Designing a minibinder against ribosomal protein S18-alanine N-acetyltransferase

A surface that mixes aromatic and aliphatic side chains with acids and bases poses a chemical problem: a binder must cover the nonpolar patches while leaving each nearby polar group either a partner or access to water. The site considered here, on ribosomal protein S18-alanine N-acetyltransferase from Peptoniphilus, is such a surface.

Target sequence: MNGEFRIRKARTEDVDAIFKIEESSFDDAWSKKLITSVLENEFAHNYVAENEKLDLVGYIFISEILGDVSVDNIAVDKNYRGIGISKLLMDKLIDLYGNNPITLEVRTDNIEAVNLYKRYGFAESGLRKDYYGLGIDAIIMWRR

Starting binder, a helical protein of 80 residues: MEREEERRIILSLFREVKSGEVDDEDEIEEVKKIVQEMLKKALKRYPSSPLRAIYEELGKGRSTPDTLYFALRILRIYFV

The two are predicted to dock like this:
Amino acid sequence: MNGEFRIRKARTEDVDAIFKIEESSFDDAWSKKLITSVLENEFAHNYVAENEKLDLVGYIFISEILGDVSVDNIAVDKNYRGIGISKLLMDKLIDLYGNNPITLEVRTDNIEAVNLYKRYGFAESGLRKDYYGLGIDAIIMWRR
Amino acid sequence: MEREEERRIILSLFREVKSGEVDDEDEIEEVKKIVQEMLKKALKRYPSSPLRAIYEELGKGRSTPDTLYFALRILRIYFV
């Protein structure tokens, strides 16, 4: 009853709110059709962060396939960054899957995200050139 | 050709599915065929992996963006 923000399971009616954050956060944003499809997929275990007014301010898309876990997408509304919402989302991930191997990809120039993931026990495992487009490389990270 | 060519195909298709460029039924089916061949190749090398679950799901006859996305996501692990 008393936190400013809370985490809940994503629902199909969240698609428009998720897409709004997604489109404003990424040059290569997921389409609304993909978001809708993933929200209904049995491998997907997705969560949203809400403020007191039930406005959606962040999300994490997690897939689990036979014990292999990945963070497929994570974002926080730019007006709500720097106040711990990404920590709430990552805490949820670890609460659910802290005993599974977890992987993610992150742009090499996203130093804040890399540092956040390292604090959660992720280690750099590989570099992938041009992963997000020409000259836009990714670091593959694993938490074991 | 080279593994580099397969890598480029996987990355390109992944971006196209993610962005919604692969949208209509004919486009989804074309991508599905390419992904199925790549999964068969990966399964020969890694037969006891999550790839089989995705391959079976893709083979159930309905092609949707999420199934292609997860298949391409896993193929990136094995080929990229």
């Amino acid at each position: 009853m008393n936190g400013e923000f809370r985490i809940r399971k994503a629902r199909t009616e969240d698609v428009d709110a998720i897409f709004k954050i997604e489109e404003s956060s990424f040059d290569d944003a997921w389409s609304k059709k993909l978001i809708t499809s993933v929200l209904e997929n049995e491998f997907a275990h997705n969560y949203v962060a809400e403020n007191e007014k039930l406005d959606l301010v962040g999300y994490i898309f997690i897939s689990e396939i036979l014990g292999d876990v990945s963070v497929d997408n994570i974002a926080v509304d730019k007006n709500y960054r720097g106040i711990g919402i990404s920590k709430l989302l990552m805490d949820k991930l670890i609460d659910l899957y802290g005993n599974n191997p977890i992987t993610l990809e992150v742009r090499t120039d996203n130093i804040e995200a890399v540092n956040l993931y390292k604090r959660y026990g992720f280690a750099e495992s590989g570099l992938r050139k041009d992963y997000y487009g020409l000259g836009i490389d990714a670091i593959i990270m694993w938490r074991r | 050709m080279e593994r580099e060519e397969e890598r480029r195909i996987i990355l390109s298709l992944f971006r196209e599915v993610k962005s919604g460029e692969v949208d209509d039924e004919d486009e989804i089916e074309e991508v599905k065929k390419i992904v199925q061949e790549m999964l068969k190749k990966a399964l020969k090398r890694y037969p006891s992996s999550p790839l089989r679950a995705i391959y079976e799901e893709l083979g159930k006859g309905r092609s949707t963006p999420d199934t292609l996305y997860f298949a391409l996501r896993i193929l990136r692990i094995y080929f990229v």

All structures here are computed, and the effect of each change is inferred from a prediction of the interface rather than measured. Each candidate is made from the running best. Changed residues belong to the binder, and the partners they touch belong to the target.

1. Y69F removes the hydroxyl from a helix 4 ring that rests against target Trp30, Leu34 and Asp72. The change is predicted to boost binding and gives a new running best. Phe69 keeps the same partners, and binder Phe70 gains contact with target Phe43. The ring probably does the useful work, while the hydroxyl may be costly to bury.

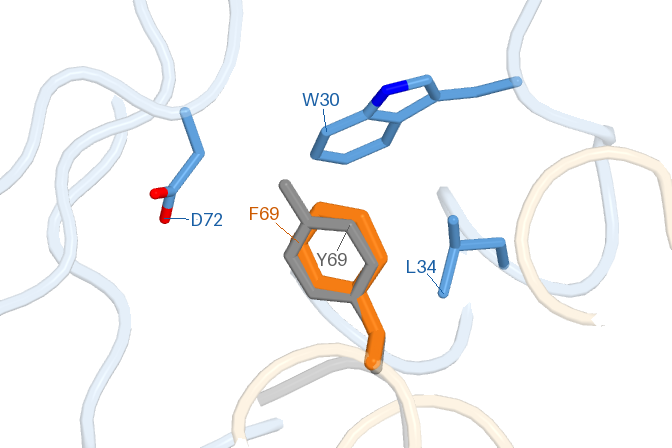
Y69F, with the old side chain in gray, the new one in orange and target Trp30, Leu34 and Asp72 in blue. These views use one predicted model apiece and draw its polar contacts as dashes; the text follows the consensus of the predictions, so the two can differ.

2. F14L/F70Y changes Phe14 in helix 1, which has no steady partner, and Phe70 in helix 4, which touches target Val38, Asn41, Phe43 and Ser63. The calculation strongly disfavors the pair. The binder cannot be placed reliably, so no contacts explain the result, and neither change can be blamed alone.

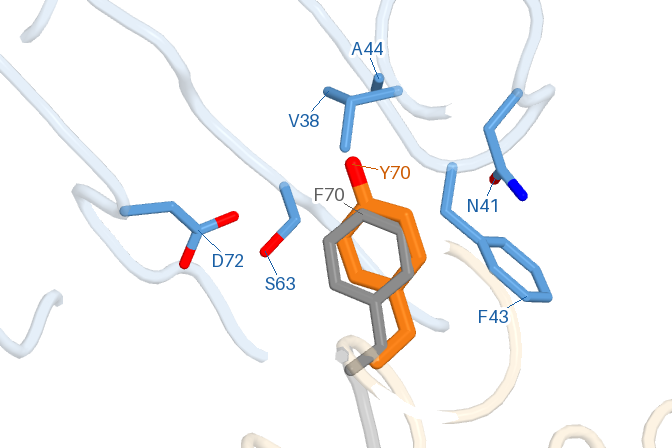
F70Y among target Val38, Asn41, Phe43 and Ser63.

3. R73S/R76K alters two helix 4 arginines. Arg73 hydrogen-bonds to target Ser70 and forms a salt bridge with Asp72, while Arg76 pairs with Glu105 and contacts Tyr131. The candidate comes out about level, and the running best stands. Ser73 has no steady partner, and Lys76 retains only Tyr131, suggesting that these salt bridges are dispensable in this setting.

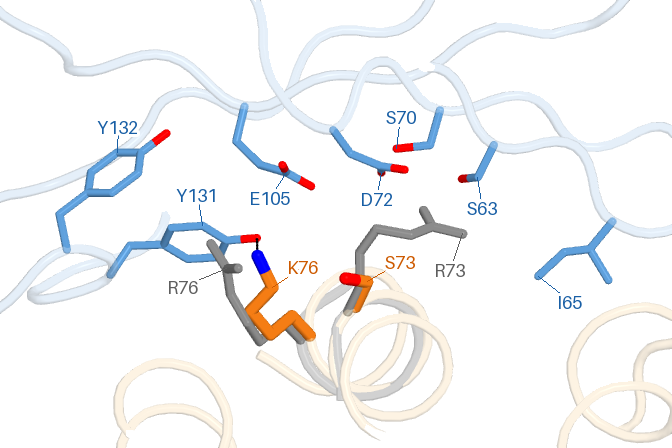
R73S/R76K near target Ser70, Asp72, Glu105 and Tyr131.

4. D66H/Y78R also lies in helix 4. Asp66 hydrogen-bonds to target Ser37 and Asn41 and touches Val38, while Tyr78 grazes Asp68. This candidate comes out behind in the prediction. Arg78 gains a salt bridge to Asp68, but His66 lacks the side-chain bond to Ser37, and binder Phe70 loses target Asn41 and Phe43. The bulkier histidine may disturb neighboring packing, although its effect is not isolated.

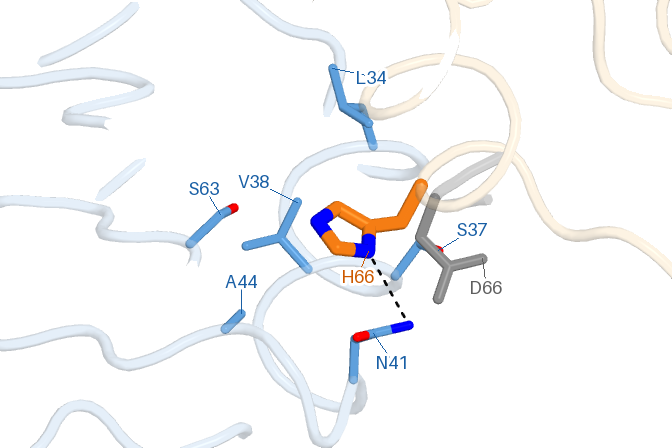
D66H beside target Ser37, Val38 and Asn41.

5. E57L/F69N replaces Glu57 in helix 3, which touches target Phe43 near the like-charged Glu42, and Phe69, which lies against Trp30, Leu34 and Asp72. The pair is predicted to diminish binding sharply. No dependable arrangement of the complex emerges. Exchanging a hydrophobic ring for a small amide is a plausible cause, though Leu57 could contribute.

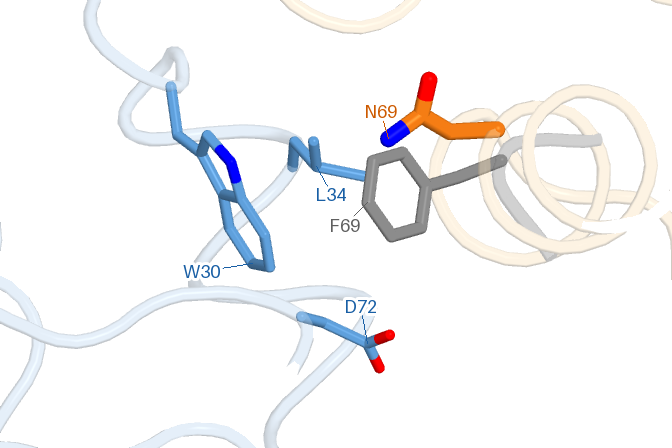
F69N laid onto the earlier design's pose, with target Trp30, Leu34 and Asp72.

6. D66A/F70Y trims the aspartate beside target Ser37, Val38 and Asn41, and adds a hydroxyl to the ring touching Val38, Asn41, Phe43 and Ser63. The candidate comes out far ahead in the prediction and becomes the running best. Ala66 preserves the packing and the backbone hydrogen bond to Ser37, while Tyr70 keeps its partners except Val38. Alanine may fit without the cost of stripping water from a carboxylate, but the gain belongs to the pair.

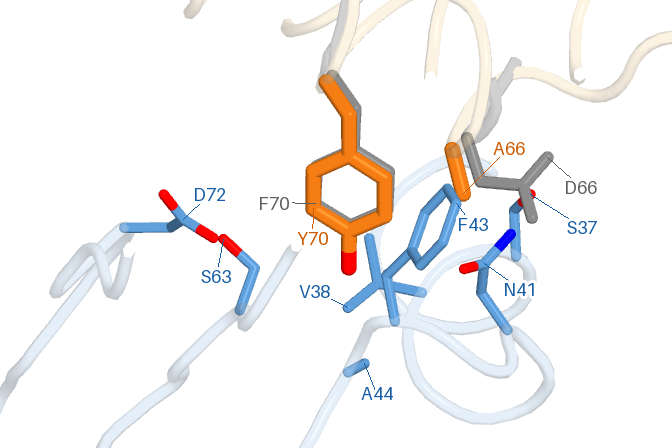
D66A/F70Y with target Ser37, Val38, Asn41, Phe43 and Ser63.

7. A66T/I77A enlarges Ala66, next to target Ser37, Val38 and Asn41, and shortens Ile77, a helix 4 residue that only brushes Thr103 and Arg128. It is heavily disfavored by the calculation. Thr66 hydrogen-bonds to Ser37 but loses Val38, Ala77 grazes Trp142, and some helix 1 contacts disappear. A branched side chain may crowd position 66, although the second change clouds that inference.

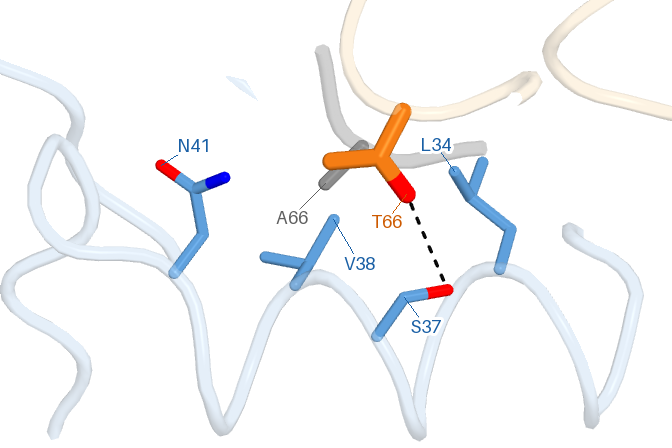
A66T against target Leu34, Ser37, Val38 and Asn41.

8. A53L extends a helix 3 side chain that touches target Leu66. Predicted binding is essentially unchanged, so Ala53 stays. Leu53 reaches Phe43 as well as Leu66, while binder Pro50 loses target Asp68. The added packing may simply offset what is lost.

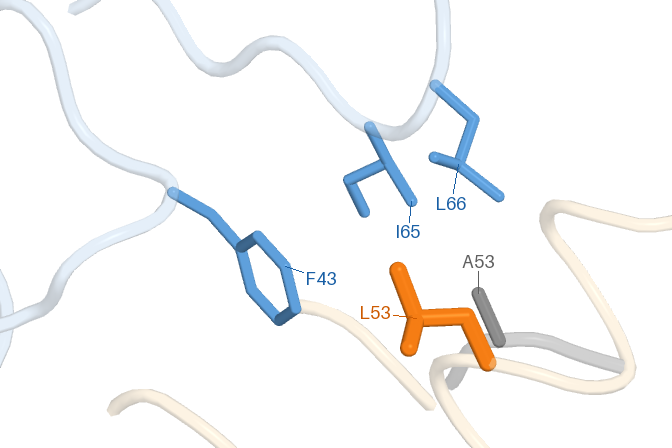
A53L near target Phe43, Ile65 and Leu66.

9. A53M/Y70F lengthens the same alanine beside target Leu66 and removes the hydroxyl from Tyr70, which meets Asn41, Phe43 and Ser63. The calculation shows no clear preference, and neither change is kept. Met53 adds Phe43 and Ile65, and Phe70 regains Val38. Unless the effects cancel, the hydroxyl matters little, which hints that D66A supplies much of the gain in candidate 6.

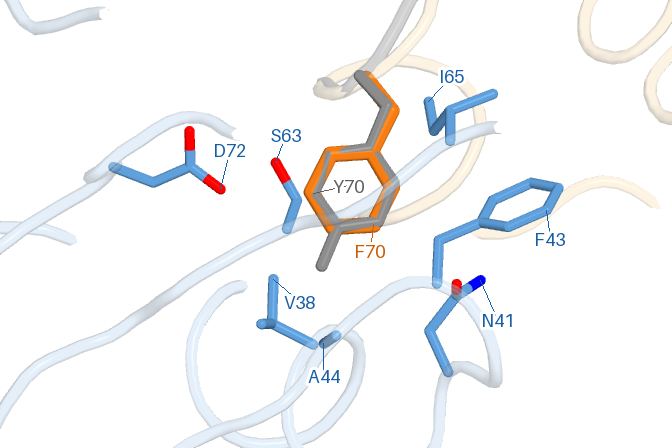
Y70F among target Val38, Asn41, Phe43 and Ser63.

10. F69M/Y70W changes adjacent rings: Phe69, against target Trp30, Leu34 and Asp72, and Tyr70, against Asn41, Phe43 and Ser63. The candidate falls far behind in the prediction. Met69 loses Asp72, whereas Trp70 hydrogen-bonds to it and also reaches Ala44. New contacts need not mean a better fit: the indole may be too large, or flexible methionine may substitute poorly for a flat ring.

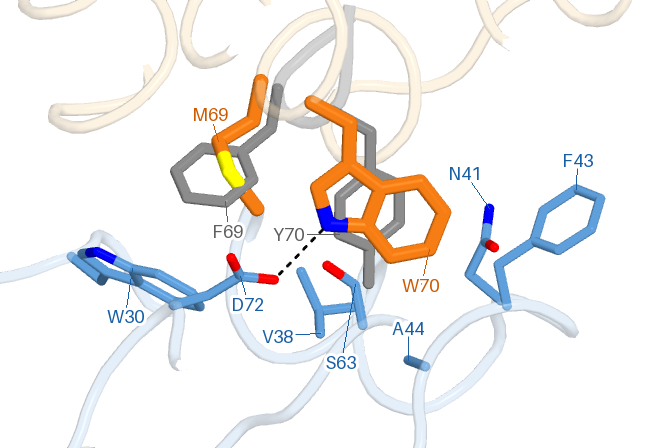
F69M/Y70W with target Trp30, Asn41, Phe43, Ala44 and Asp72.

11. R15L/E57W replaces Arg15 in helix 1, which skims the target loop from Asp130 to Gly133, and Glu57, which rests on Phe43. The changes are predicted to diminish binding. Leu15 has no steady partner. Trp57 spreads over Asn41, Glu42 and Phe43 and hydrogen-bonds to Glu42, but binder Ile54 trades target Phe43 for Ile65, and binder Arg7 loses its bond to target Lys129. Crowding by tryptophan or a looser helix 1 could be responsible.

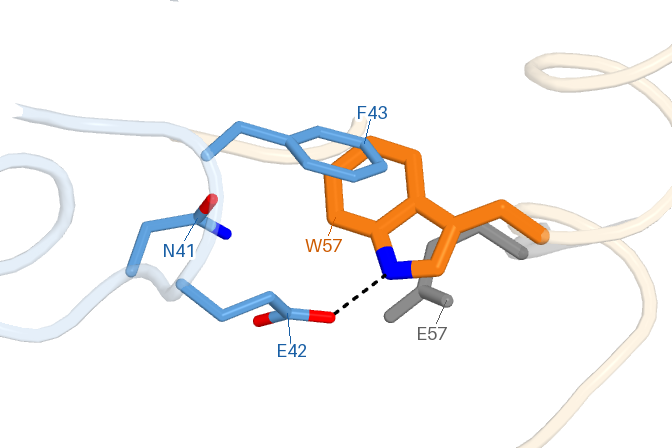
E57W beside target Asn41, Glu42 and Phe43.

12. R7E/L11H changes helix 1, where Arg7 hydrogen-bonds to the backbone of target Lys129 and Leu11 leans on Tyr131. The prediction hardly moves, and the running best is retained. Glu7 now touches and hydrogen-bonds to Tyr131, while His11 only grazes Asp130 and Tyr132. This edge of the interface seems to accept alternative contacts.

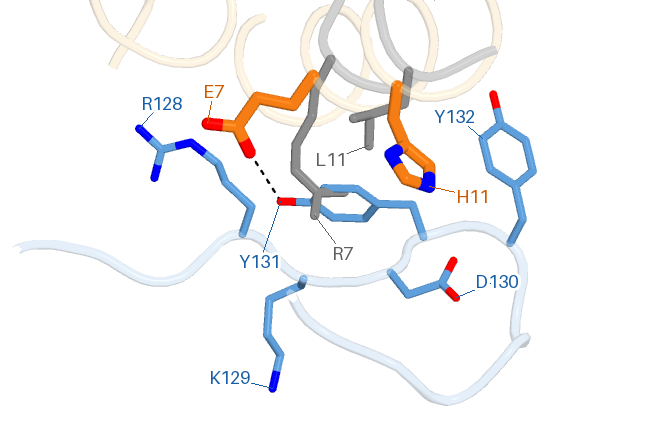
R7E/L11H along target Lys129, Asp130, Tyr131 and Tyr132.

13. K18Y/D23E alters two charged residues. Lys18 in helix 1 pairs with target Asp28, lies along Trp30 and Leu34, and hydrogen-bonds through its backbone to Ser31. Asp23, in a binder loop, pairs with target Lys33. The calculation disfavors this candidate by a wide margin. With no trustworthy placement, the cause is uncertain, though a rigid ring may not fit where slender lysine does.

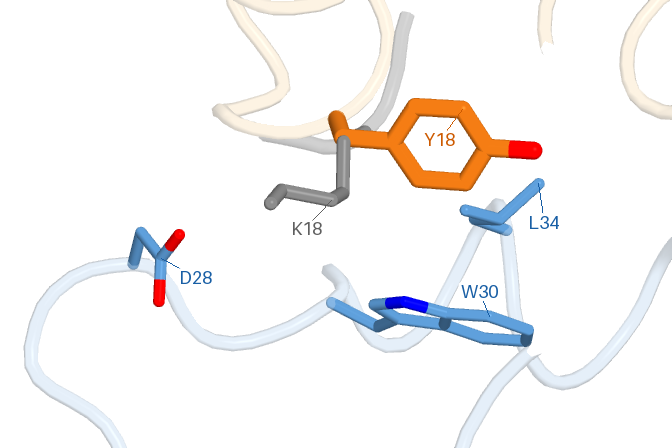
K18Y laid onto the earlier design's pose, with target Asp28, Trp30 and Leu34.

14. K18E/R73G reverses the charge facing target Asp28 and removes the arginine side chain that meets Ser70, Asp72 and Glu105. Predicted binding is greatly diminished. Glu18 still touches Trp30 and Leu34 but puts a negative charge beside Asp28, and Gly73 has no steady partner. Repulsion is a likely cause, since candidate 3 tolerates losing Arg73, although glycine may also destabilize helix 4.

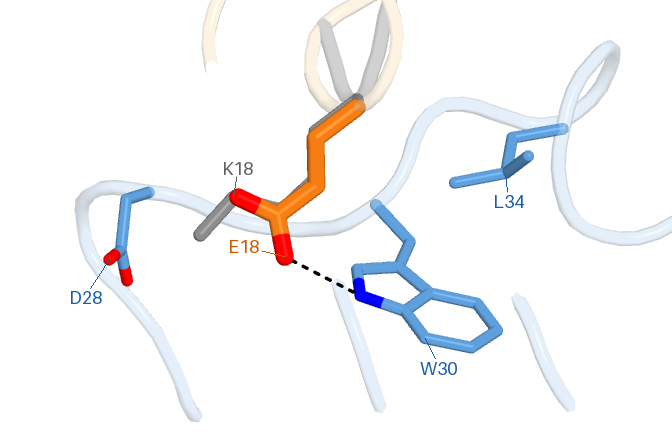
K18E near target Asp28, Trp30 and Leu34.

15. S49G/E57A shrinks two helix 3 residues: Ser49, in slight contact with target Leu66, and Glu57, against Phe43. The result is a near tie in the prediction, and the changes are not carried forward. Gly49 still brushes Leu66 and Ala57 still meets Phe43, so the carboxylate appears to add little.

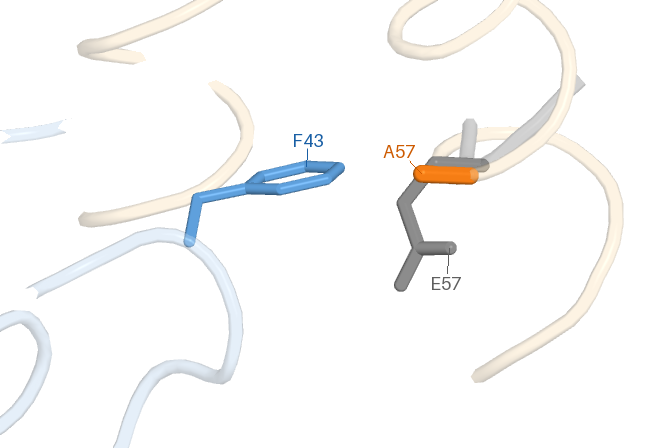
E57A beside target Phe43.

16. R73K/R76L changes Arg73, which engages target Ser70, Asp72 and Glu105, and Arg76, which engages Glu105 and Tyr131. The candidate comes out far behind in the prediction. The binder sits differently, with Lys73 retaining Ser70 and Asp72 but Leu76 lying against Ile65. Given the tolerance of Lys76 in candidate 3, position 76 probably needs a long, positive side chain that can hydrogen-bond to Tyr131.

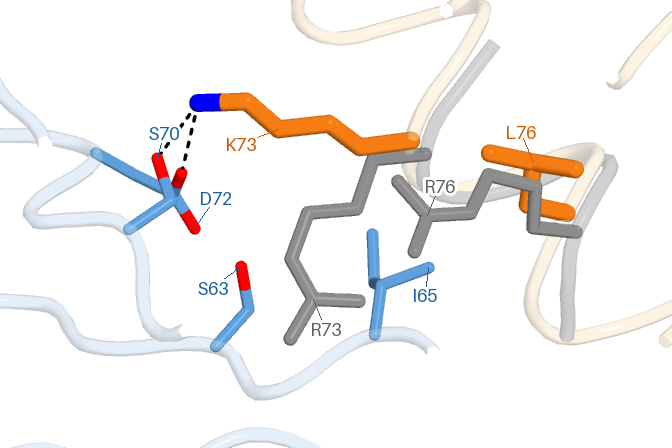
R73K/R76L with the old binder laid onto the new pose, showing target Ser63, Ile65, Ser70 and Asp72.

17. P50H/I77D replaces Pro50 in helix 3, which touches target Asp68, and Ile77, which scarcely reaches Thr103 and Arg128. The pair is favored by the calculation and becomes the running best. His50 nestles against Ile65 and Leu66 and hydrogen-bonds to Asp68 and the Ile65 backbone. Asp77 forms a salt bridge with Arg128. Either gain, or both, may outweigh Asp77's closeness to the acidic Glu105 and the lost bridge between binder Lys18 and target Asp28.

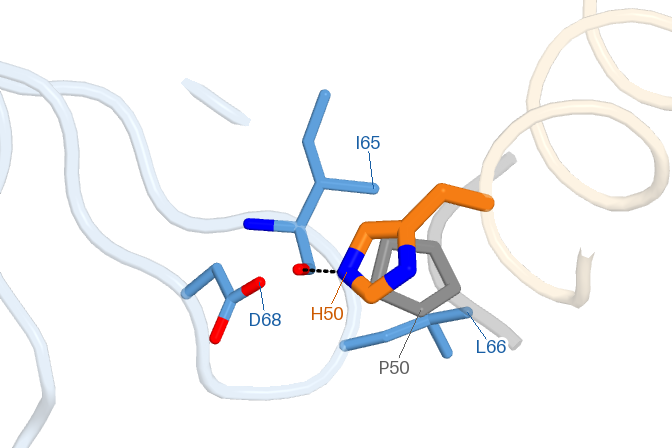
P50H with target Ile65, Leu66 and Asp68.

18. R73K alone replaces the arginine that now hydrogen-bonds to target Ser63 and Ser70 and pairs with Asp72. Predicted binding stays about the same, and Arg73 remains. Lys73 keeps the Ser70 bond and the Asp72 bridge. This tolerance points to R76L as the likelier source of the loss in candidate 16.

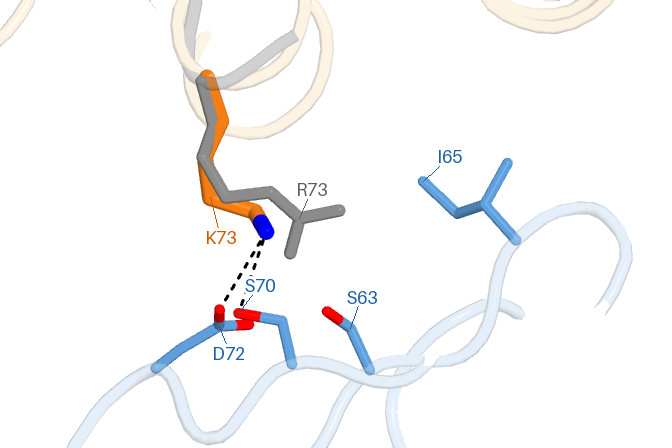
R73K near target Ser63, Ile65, Ser70 and Asp72.

The best design overall is candidate 17, which carries P50H/D66A/Y69F/F70Y/I77D. It comes out far ahead of the starting binder in the prediction, with a confidently modelled interface.

Final sequence: MEREEERRIILSLFREVKSGEVDDEDEIEEVKKIVQEMLKKALKRYPSSHLRAIYEELGKGRSTPATLFYALRILRDYFV

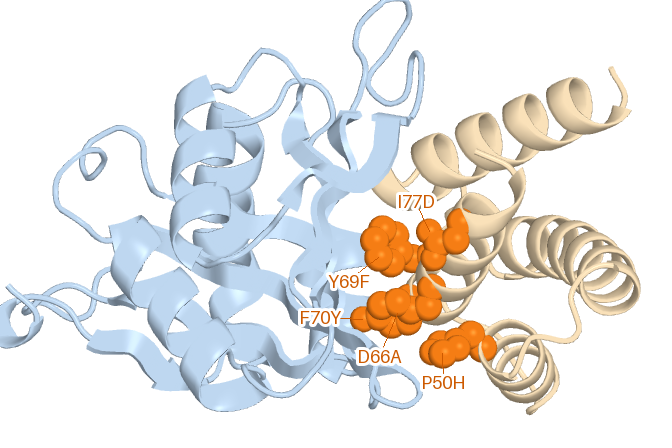
The whole final complex, with the target in pale blue, the binder in pale orange and side chains that differ from the start as orange spheres.

The predictions favor an interface centered on binder helix 4: small, uncharged alanine at 66 against target Ser37, Val38 and Asn41; phenylalanine at 69 against Trp30 and Leu34; and tyrosine or phenylalanine at 70 against Phe43 and Ser63. Around this center, they favor lysine at binder position 18 along target Trp30, and arginine or lysine at 76 beside target Tyr131. Binder His50 and Asp77, facing target Asp68 and Arg128 respectively, are favored as a pair. Position 73 accepts arginine, lysine or serine in the settings tried, and extra bulk at 53 brings no clear benefit.

The calculation argues against larger side chains at 66, nonaromatic ones at 69, tryptophan at 57 or 70, glutamate or tyrosine at 18, and leucine at 14 or 76. Each of these warnings comes from paired changes, so it is less certain than the preference for phenylalanine over tyrosine at 69, which is tested alone.